# Mutating a nanobody against a serine/threonine kinase

The target is a non-specific serine/threonine protein kinase from Bilateria.

Target sequence: MRDYKHSNIVEMYGSYLVDNELWVVMEYLDGGALTDLLVTSTGETRMNEQQIATVCKSVLKALAYLHSNGVIHRDIKSDSILLSTDGFVKLSDFGFCAQVMNEKKAQTIKRKSLVGTPYWMSPEVISRTPYSTEVDIWSLGIMVMEMVDGEPPYFNEQPLTAMRKIRDQPPPKLKNPHKASSLLQGFLGRCLIRDPSQRATAIDLLDHPFLRHAGNPSCLQTLLPQQTLAKGNFHMS

Starting nanobody, numbered sequentially along the chain: QVQLQESGGGLVQAGGSLRLSCAASGSITSIDLGGWYRQAPGKQREFVAISTPGFSLYAGSVKGRFTISRDNAKNTVYLQMNSLEPEDTAVYYCNVDDGKKDYWGQGTQVTVSA

Backbone model:
């Protein structure tokens, strides 16, 4: 990751090559990853719409900053969102980032080979190359579905089947639409548009009425473990 | 009927290499998504790699050792397997989607001896 700094982006302090492994020293966030906060131990979803809007607003500020600098994150999902126990939200996991700008000297480092699972991928990532910053907005929409439903669409499908459905089907729908206000559904509908030229930008979404529900970081504190103030944990990704 | 013809399996020493091929014929006129899965004895079938028009997706267990590729003119998907380990021993299944439905091959045995 180049030296891009923002209050909603995990700060990288340095990187080192040790025995053919890349070690990254970065800011520690003691509240853990959002993916671990989505559901209770019994599988019930935990987040209310103020909390969802607060996370979305923080992530969108980071995305607006990255996209204005021609950077695509490419791995937006609840695993990539870190919280402090104070409720501050920061985007992490820049291992898949790509530069979009017309850089004849730039190298496309992560374009051809990916590791992992496809459930947050946009239709155009599966169908075509090259792609642009709009892919992060689709993935944000899928992350909203994680926050409402507890998991992304097609999560029980094999990877190739999920990719086919993402490529071919209409935008996925919430499993629990009764748990989502019309404003949340409207916000989600601006993210999950198959045609990337019609999909909202991060800047567009920052003005969306759903985000008026966003609170101060303190509203996220109720999601965080009370008994664990893990200090000094070294986080590597 | 549509047929996927897998080839290139066999016995190889640890550290060796094999190249699997999956040729589509019959009503399959193009390949949109092409992939490989594997199943070891007593285990569930697991994802290995998928090729799309724009990129390749890999399971973490094969990262850096396996390379998926395709030749659209031949309707064929390949899996180059390097640095093979005994844990890679399995039946390898080709899985192809032509934009309408997906198809499975019959499987080819790969055995990696210590």
């Amino acid at each position: 990751m180049r030296d891009y700094k923002h209050s909603n982006i995990v700060e990288m302090y340095g990187s080192y090559l040790v025995d053919n492994e890349l070690w990254v020293v970065m800011e520690y966030l003691d509240g853990g990853a959002l993916t671990d906060l989505l559901v209770t131990s019994t599988g019930e979803t935990r987040m209310n719409e103020q909390q969802i809007a607060t996370v979305c607003k923080s992530v969108l500020k980071a995305l607006a900053y990255l996209h204005s600098n021609g950077v695509i994150h490419r791995d937006i999902k609840s695993d990539s969102i870190l919280l402090s126990t104070d409720g501050f939200v920061k985007l992490s996991d820049f291992g898949f980032c790509a530069q979009v700008m017309n850089e004849k000297k730039a190298q496309t480092i992560k374009r051809k080979s990916l590791v992992g699972t496809p459930y947050w991928m946009s239709p155009e990532v599966i169908s075509r190359t090259p792609y642009s910053t709009e892919v992060d907005i689709w993935s944000l929409g899928i992350m909203v579905m994680e926050m409402v439903d507890g998991e992304p669409p097609y999560f029980n499908e094999q990877p190739l089947t999920a990719m086919r459905k993402i490529r071919d089907q209409p935008p996925p729908k919430l499993k629990n639409p009764h748990k989502a206000s019309s404003l949340l559904q409207g916000f989600l509908g601006r993210c999950l548009i198959r045609d990337p030229s019609q999909r909202a930008t991060a800047i567009d979404l920052l003005d969306h009425p759903f985000l008026r529900h966003a609170g101060n970081p303190s509203c996220l504190q109720t999601l965080l473990p009370q008994q664990t103030l893990a200090k000094g944990n070294f986080h590597m990704s | 009927q549509v047929q996927l013809q897998e080839s290139g399996g066999g016995l190889v020493q640890a550290g060796g290499s094999l190249r699997l091929s999956c040729a589509a014929s019959g009503s399959i006129t193009s390949i949109d998504l092409g992939g490989w899965y594997r199943q070891a004895p007593g285990k569930q079938r697991e994802f290995v790699a998928i090729s799309t028009p724009g990129f390749s997706l890999y399971a973490g267990s094969v990262k850096g050792r396996f390379t998926i590729s395709r030749d659209n003119a031949k309707n064929t998907v390949y899996l180059q397997m390097n640095s093979l380990e005994p844990e890679d021993t399995a039946v390898y299944y080709c899985n192809v989607d032509d934009g309408k439905k997906d198809y499975w091959g019959q499987g080819t045995q790969v055995t990696v001896s210590a």

All structures and binding effects described here are predicted by computation, and none has been measured.

## Round 1: L33F+L57K

L33F+L57K is predicted to be very harmful. In the starting nanobody, L33 in CDR1 rests against the target's L160, M163 and R164, while L57 in CDR2 lies along the target's L114, V115, G116 and P118. The variant cannot be placed reliably on the kinase. A rigid ring may crowd the first site, or a charged lysine may be a poor match for the largely nonpolar second. The starting design remains the current lead.

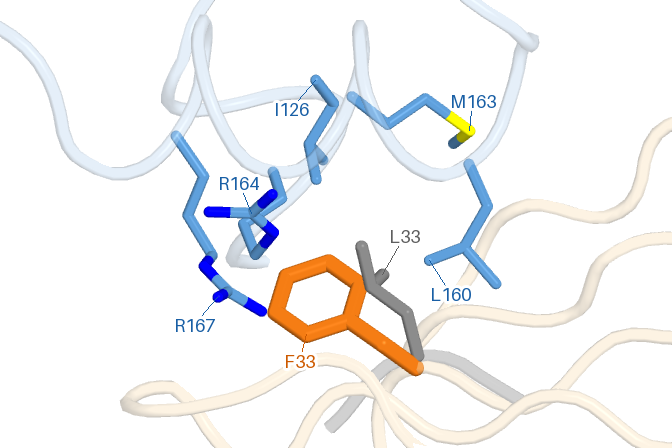
L33F, overlaid on the earlier pose near target L160, M163 and R164, with the old side chain in gray, the new one in orange and target residues in blue. Each close-up shows one of several predicted models, with close polar atoms joined by dashes; the text goes by what most predictions agree on, which may be fewer bonds.

## Round 2: L57I

L57I is predicted to be harmful and is dropped. Isoleucine keeps the contact with target L114 and reaches M121 and M163, but gives up V115, G116 and P118. Nearby, nanobody L33 loses target R164, and nanobody F55 loses target M163. Leucine and isoleucine are the same size and similarly greasy, so shape is the likely cause: isoleucine branches closer to the backbone.

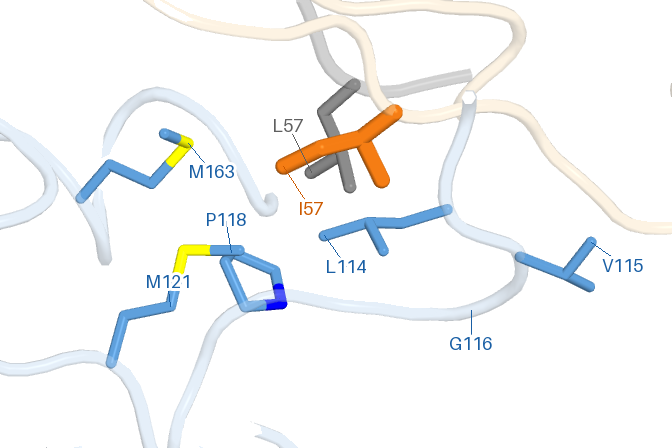
L57I among target L114, V115, G116, P118, M121 and M163.

## Round 3: S56N

The CDR2 mutation S56N is predicted to be harmless, with no real gain, so the current lead stays. Serine and asparagine form the same backbone-to-backbone hydrogen bonds with target K112 and L114, which probably explains the tolerance. Nanobody L57 also picks up a contact with target M121, to no evident benefit.

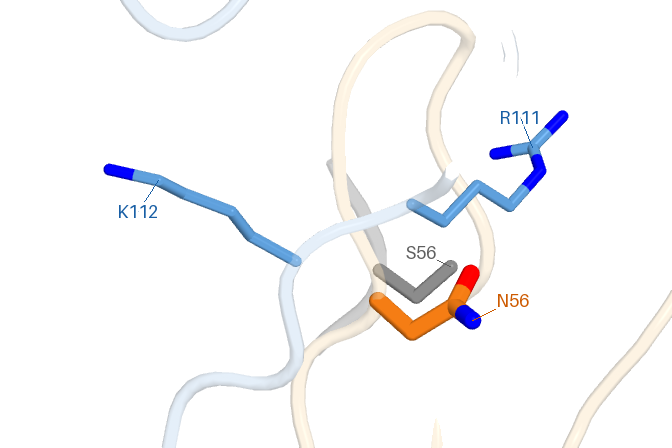
S56N beside target R111 and K112.

## Round 4: F55N+A59Y

Together, F55N+A59Y are predicted to be severely harmful, and neither is kept. In the current lead's CDR2, F55 sits in a hydrophobic patch formed by target L114, M121, V125 and M163, while A59 only grazes target V115. The variant has no dependable bound model. A small polar asparagine would plausibly cover that patch poorly, though the bulky tyrosine could also be responsible.

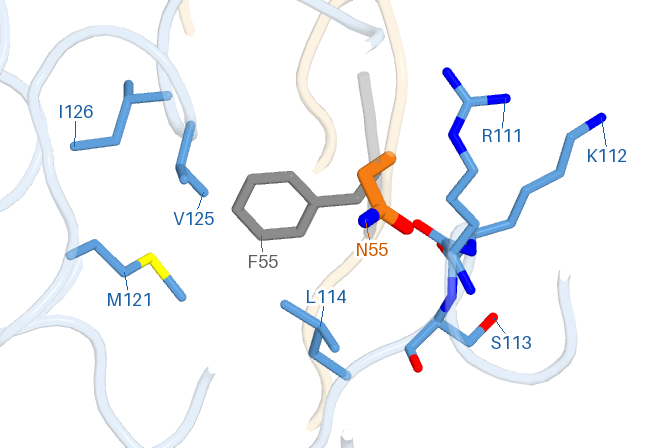
F55N, overlaid on the earlier pose, with target L114, M121, V125 and I126.

## Round 5: D32Y+L33M

D32Y+L33M, both in CDR1, is predicted to be helpful and becomes the current lead. Nanobody D32 forms a salt bridge with target R167, whereas tyrosine lies against that arginine, a common arrangement for aromatic rings. M33 touches target L160, M163 and R164 just as leucine does, and D102 in CDR3 gains a contact with target L160. Flexible methionine may settle more easily against this helix, but the benefit could come from either mutation or both.

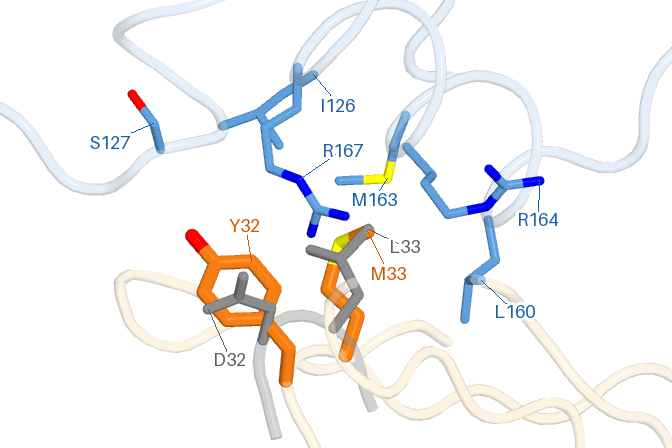
D32Y+L33M facing target L160, M163, R164 and R167.

## Round 6: Y32F+A59R

The prediction for Y32F+A59R is harmful, so the current lead holds. Nanobody F32 still meets target R167 and adds S127. R59 finds no stable partner, where alanine brushes target V115. These contacts do not explain the decline. The missing hydroxyl and the added positive charge are both candidates.

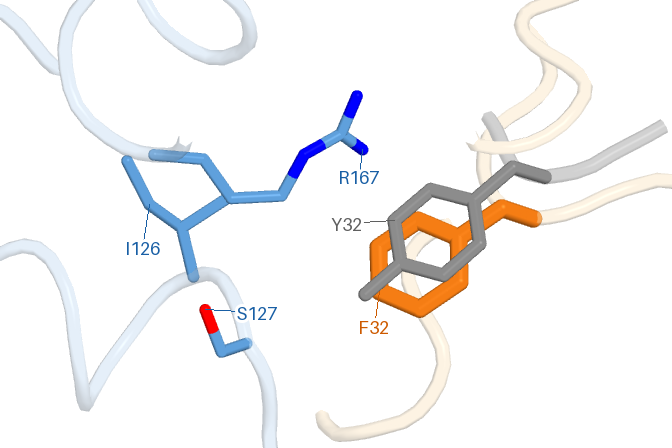
Y32F near target I126, S127 and R167.

## Round 7: Y32L+D102N

Y32L+D102N is predicted to be strongly harmful and is set aside. In the current lead, Y32 leans on target R167, and D102 touches target L160, hydrogen-bonds to T161 and forms a salt bridge with R164. The variant's position on the kinase is uncertain. It removes an aromatic ring from one target arginine and a negative charge from another, and either loss might matter.

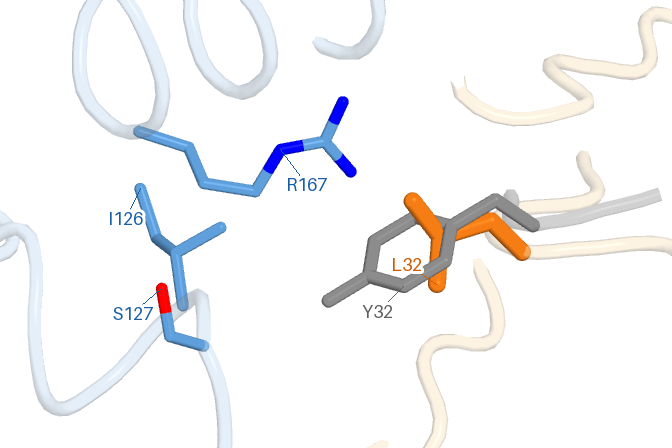
Y32L alongside target I126, S127 and R167.

## Round 8: G35P+S56F

Combining G35P+S56F is predicted to be very harmful, leaving the current lead in place. G35 in CDR1 makes only glancing contact with target L160, and the backbone of nanobody S56 pairs with target K112 and L114. No convincing complex emerges for the variant. Proline restricts the backbone and removes an amide hydrogen, so it may distort the nanobody's fold, while phenylalanine might disturb the backbone pairing.

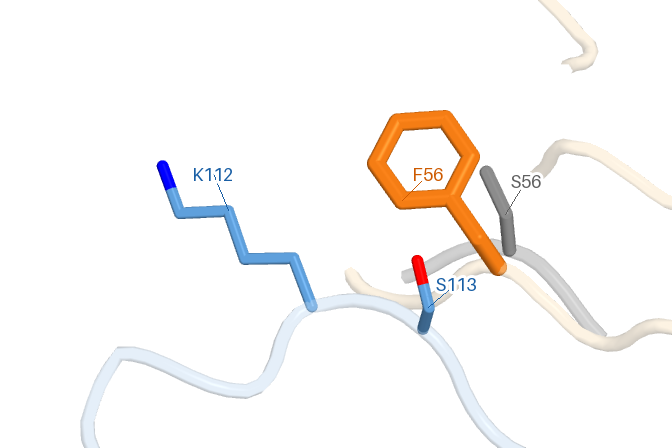
S56F, overlaid on the earlier pose, next to target K112 and S113.

## Round 9: G34M+G99R

G34M+G99R comes out as highly harmful in the prediction and is discarded. G34 in CDR1 is just within reach of target L160, as G99 in CDR3 is of target R167 and D168. There is no trustworthy placement from which to read the new contacts. Glycine fits tight spaces and unusual turns, so long side chains may clash or reshape these loops. An arginine could also be repelled by target R167.

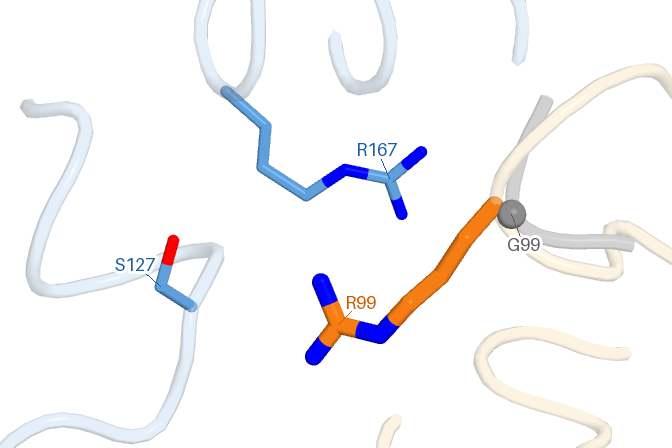
G99R with target S127 and R167.

## Round 10: M33W+P53Q

A large harmful effect is predicted for M33W+P53Q, so the current lead is unchanged. Nanobody M33 fits against target L160, M163 and R164, and P53 in CDR2 rests on target R128. The variant finds no well-defined binding position. Tryptophan may be too big, echoing the phenylalanine in round 1, but neither ring is tested alone. Losing proline could also loosen the CDR2 turn.

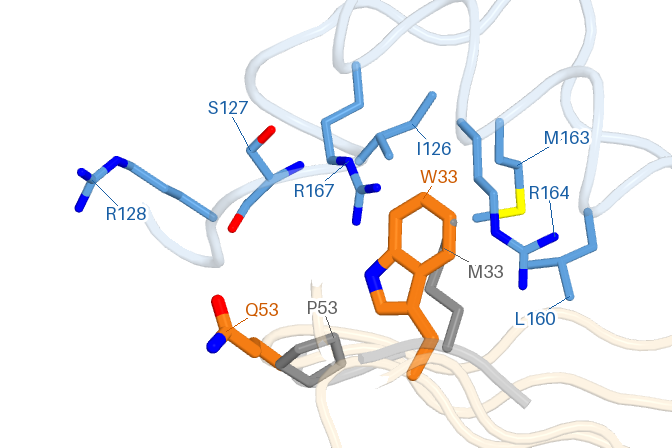
M33W+P53Q, overlaid on the earlier pose, with target R128, L160, M163 and R164.

## Round 11: F55I+D98M

F55I+D98M is predicted to be helpful, and both mutations join the current lead. Nanobody I55 keeps target L114, M121 and V125, trading M163 for K112. Nanobody T52 now touches target I126 and M163 and hydrogen-bonds to the I126 backbone, while nanobody P53 leaves target R128.

In CDR3, position 98 has no lasting target contact as either aspartate or methionine. The rearranged CDR2 is the more visible change, but D98M could act indirectly through loop shape or charge, and this round cannot separate the two.

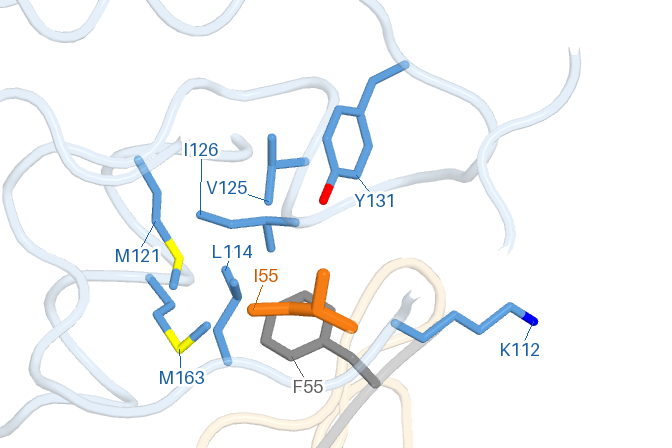
F55I among target K112, L114, M121, V125, I126 and M163.

## Round 12: D102E

Lengthening a CDR3 acid with D102E is predicted to be harmless but no improvement, and the current lead keeps aspartate. Both residues touch target L160 and form a salt bridge with R164. In this comparison, glutamate adds close contact with target T161 and R164 and a hydrogen bond to T161, while nanobody I55 loses target K112. The shared negative charge may matter more than the extra reach.

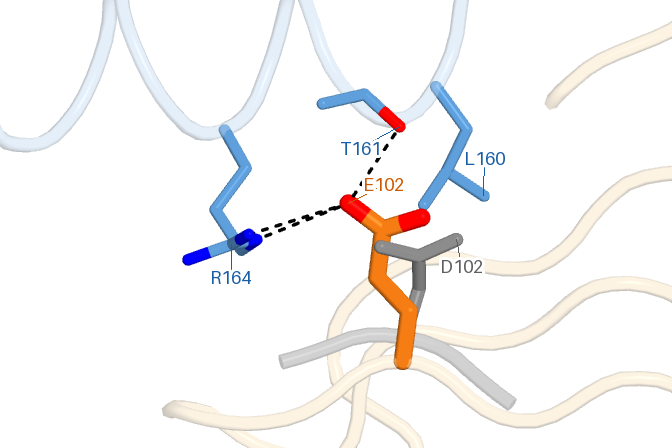
D102E beside target L160, T161 and R164.

## Round 13: I55F+S56N

I55F+S56N is predicted to be harmless, about level with the current lead, and is not adopted. Nanobody F55 regains target M163 in place of K112, and N56 preserves the backbone bonds to target K112 and L114. Nanobody P53 returns to target R128, and T52 lets go of target I126 and M163.

This undoes the CDR2 rearrangement of round 11 at no apparent cost. Since S56N alone is neutral in round 3, position 55 seems to accept either hydrophobic residue, and D98M may have contributed more than its lack of contacts suggests.

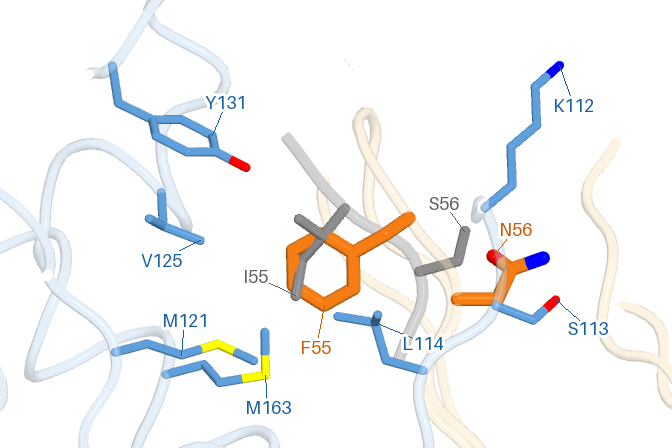
I55F+S56N with target K112, L114, M121, V125 and M163.

## Round 14: S56D

On its own, S56D is predicted to be helpful, and it enters the current lead. The backbone hydrogen bonds to target K112 and L114 are unchanged, so the contacts do not account for the gain. Electrostatics is a reasonable inference: aspartate puts a negative charge near target K112, whereas the similarly shaped but uncharged asparagine brings no benefit.

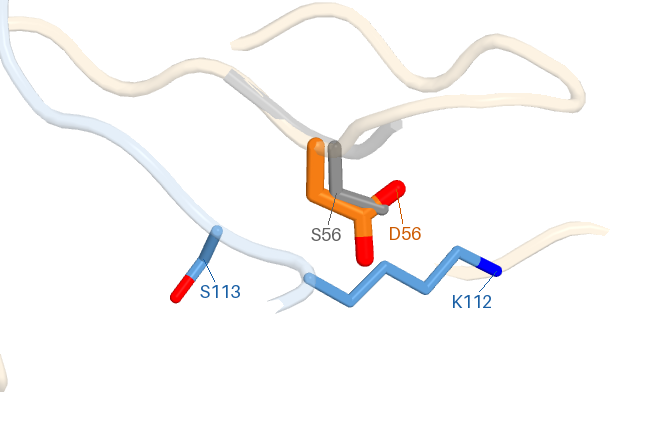
S56D next to target K112 and S113.

## Round 15: G54I

G54I is predicted to be very harmful, and glycine stays. In the current lead, this CDR2 residue makes a backbone-to-backbone hydrogen bond with target I126. With isoleucine, the complex can no longer be modelled with confidence. The turn probably needs glycine's flexibility or small size to bring the two backbones together.

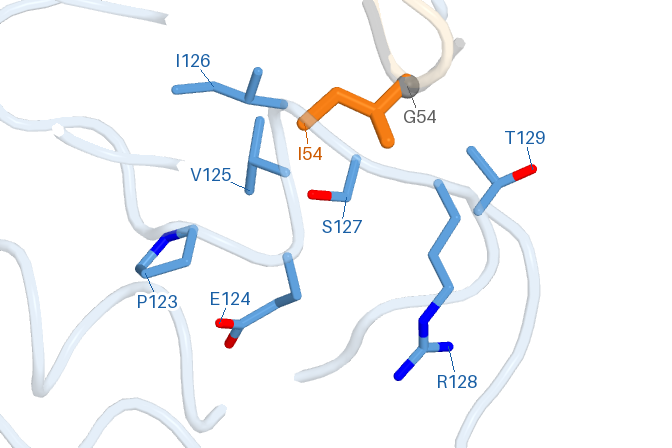
G54I, overlaid on the earlier pose, near target V125, I126, S127 and R128.

## Round 16: I50F+L57V

The CDR2 pair I50F+L57V is predicted to be severely harmful and is not kept. Nanobody I50 nestles against target P159, L160 and M163, while L57 spans target L114 through P118 and reaches M121. The variant yields no reliable bound arrangement. Phenylalanine may overfill the space beside the helix. Valine is shorter than leucine and branches early, like the isoleucine of round 2, so it may also contribute.

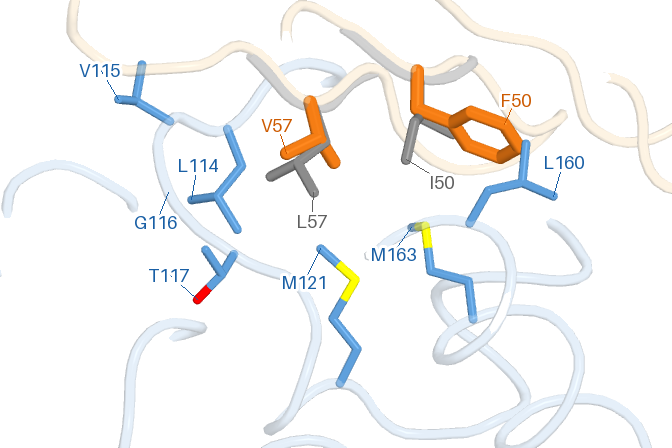
I50F+L57V, overlaid on the earlier pose, with target L114, V115, G116, M121, L160 and M163.

## The resulting design

The best design is the one from round 14, carrying D32Y+L33M+F55I+S56D+D98M. It is predicted to be a far better binder than the starting nanobody, and its interface is modelled with confidence.

Final sequence: QVQLQESGGGLVQAGGSLRLSCAASGSITSIYMGGWYRQAPGKQREFVAISTPGIDLYAGSVKGRFTISRDNAKNTVYLQMNSLEPEDTAVYYCNVDMGKKDYWGQGTQVTVSA

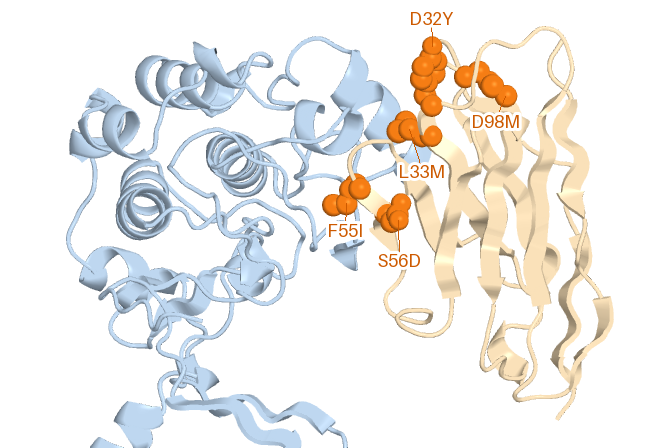
The whole final complex, with the target in pale blue, the nanobody in pale orange and the side chains that differ from the start as orange spheres.

## What this kinase wants from a binder

The predictions favor a CDR2 that pairs with the target's backbone. Nanobody D56 and Y58 hydrogen-bond along target K112, L114 and G116, while nanobody T52 and G54 hold target I126. Single mutations give the clearest guidance here: glycine over isoleucine at 54, aspartate over serine or asparagine at 56, and leucine over isoleucine at 57. Position 55 appears to want a hydrophobic side chain, isoleucine or phenylalanine, against target L114, M121 and V125.

Along the target helix that begins at P159, the favored design combines nonpolar contact with acidic partners for the arginines. Nanobody M33, Y37, F47, I50 and N95 together cover target P159, L160 and M163. Nanobody D97 forms salt bridges with target R164 and R167, and either aspartate or glutamate at 102 pairs with target R164. Nanobody Y32, M33 and M98 are worth keeping, though each is supported only as part of a pair.

The predictions argue against large rings at nanobody positions 33 and 50, polar or charged residues at 55 and 57, removing the charge at 102, and replacing the glycines at 34, 35 and 99. Those warnings all come from double mutations, so each marks a likely risk whose individual effect is unknown.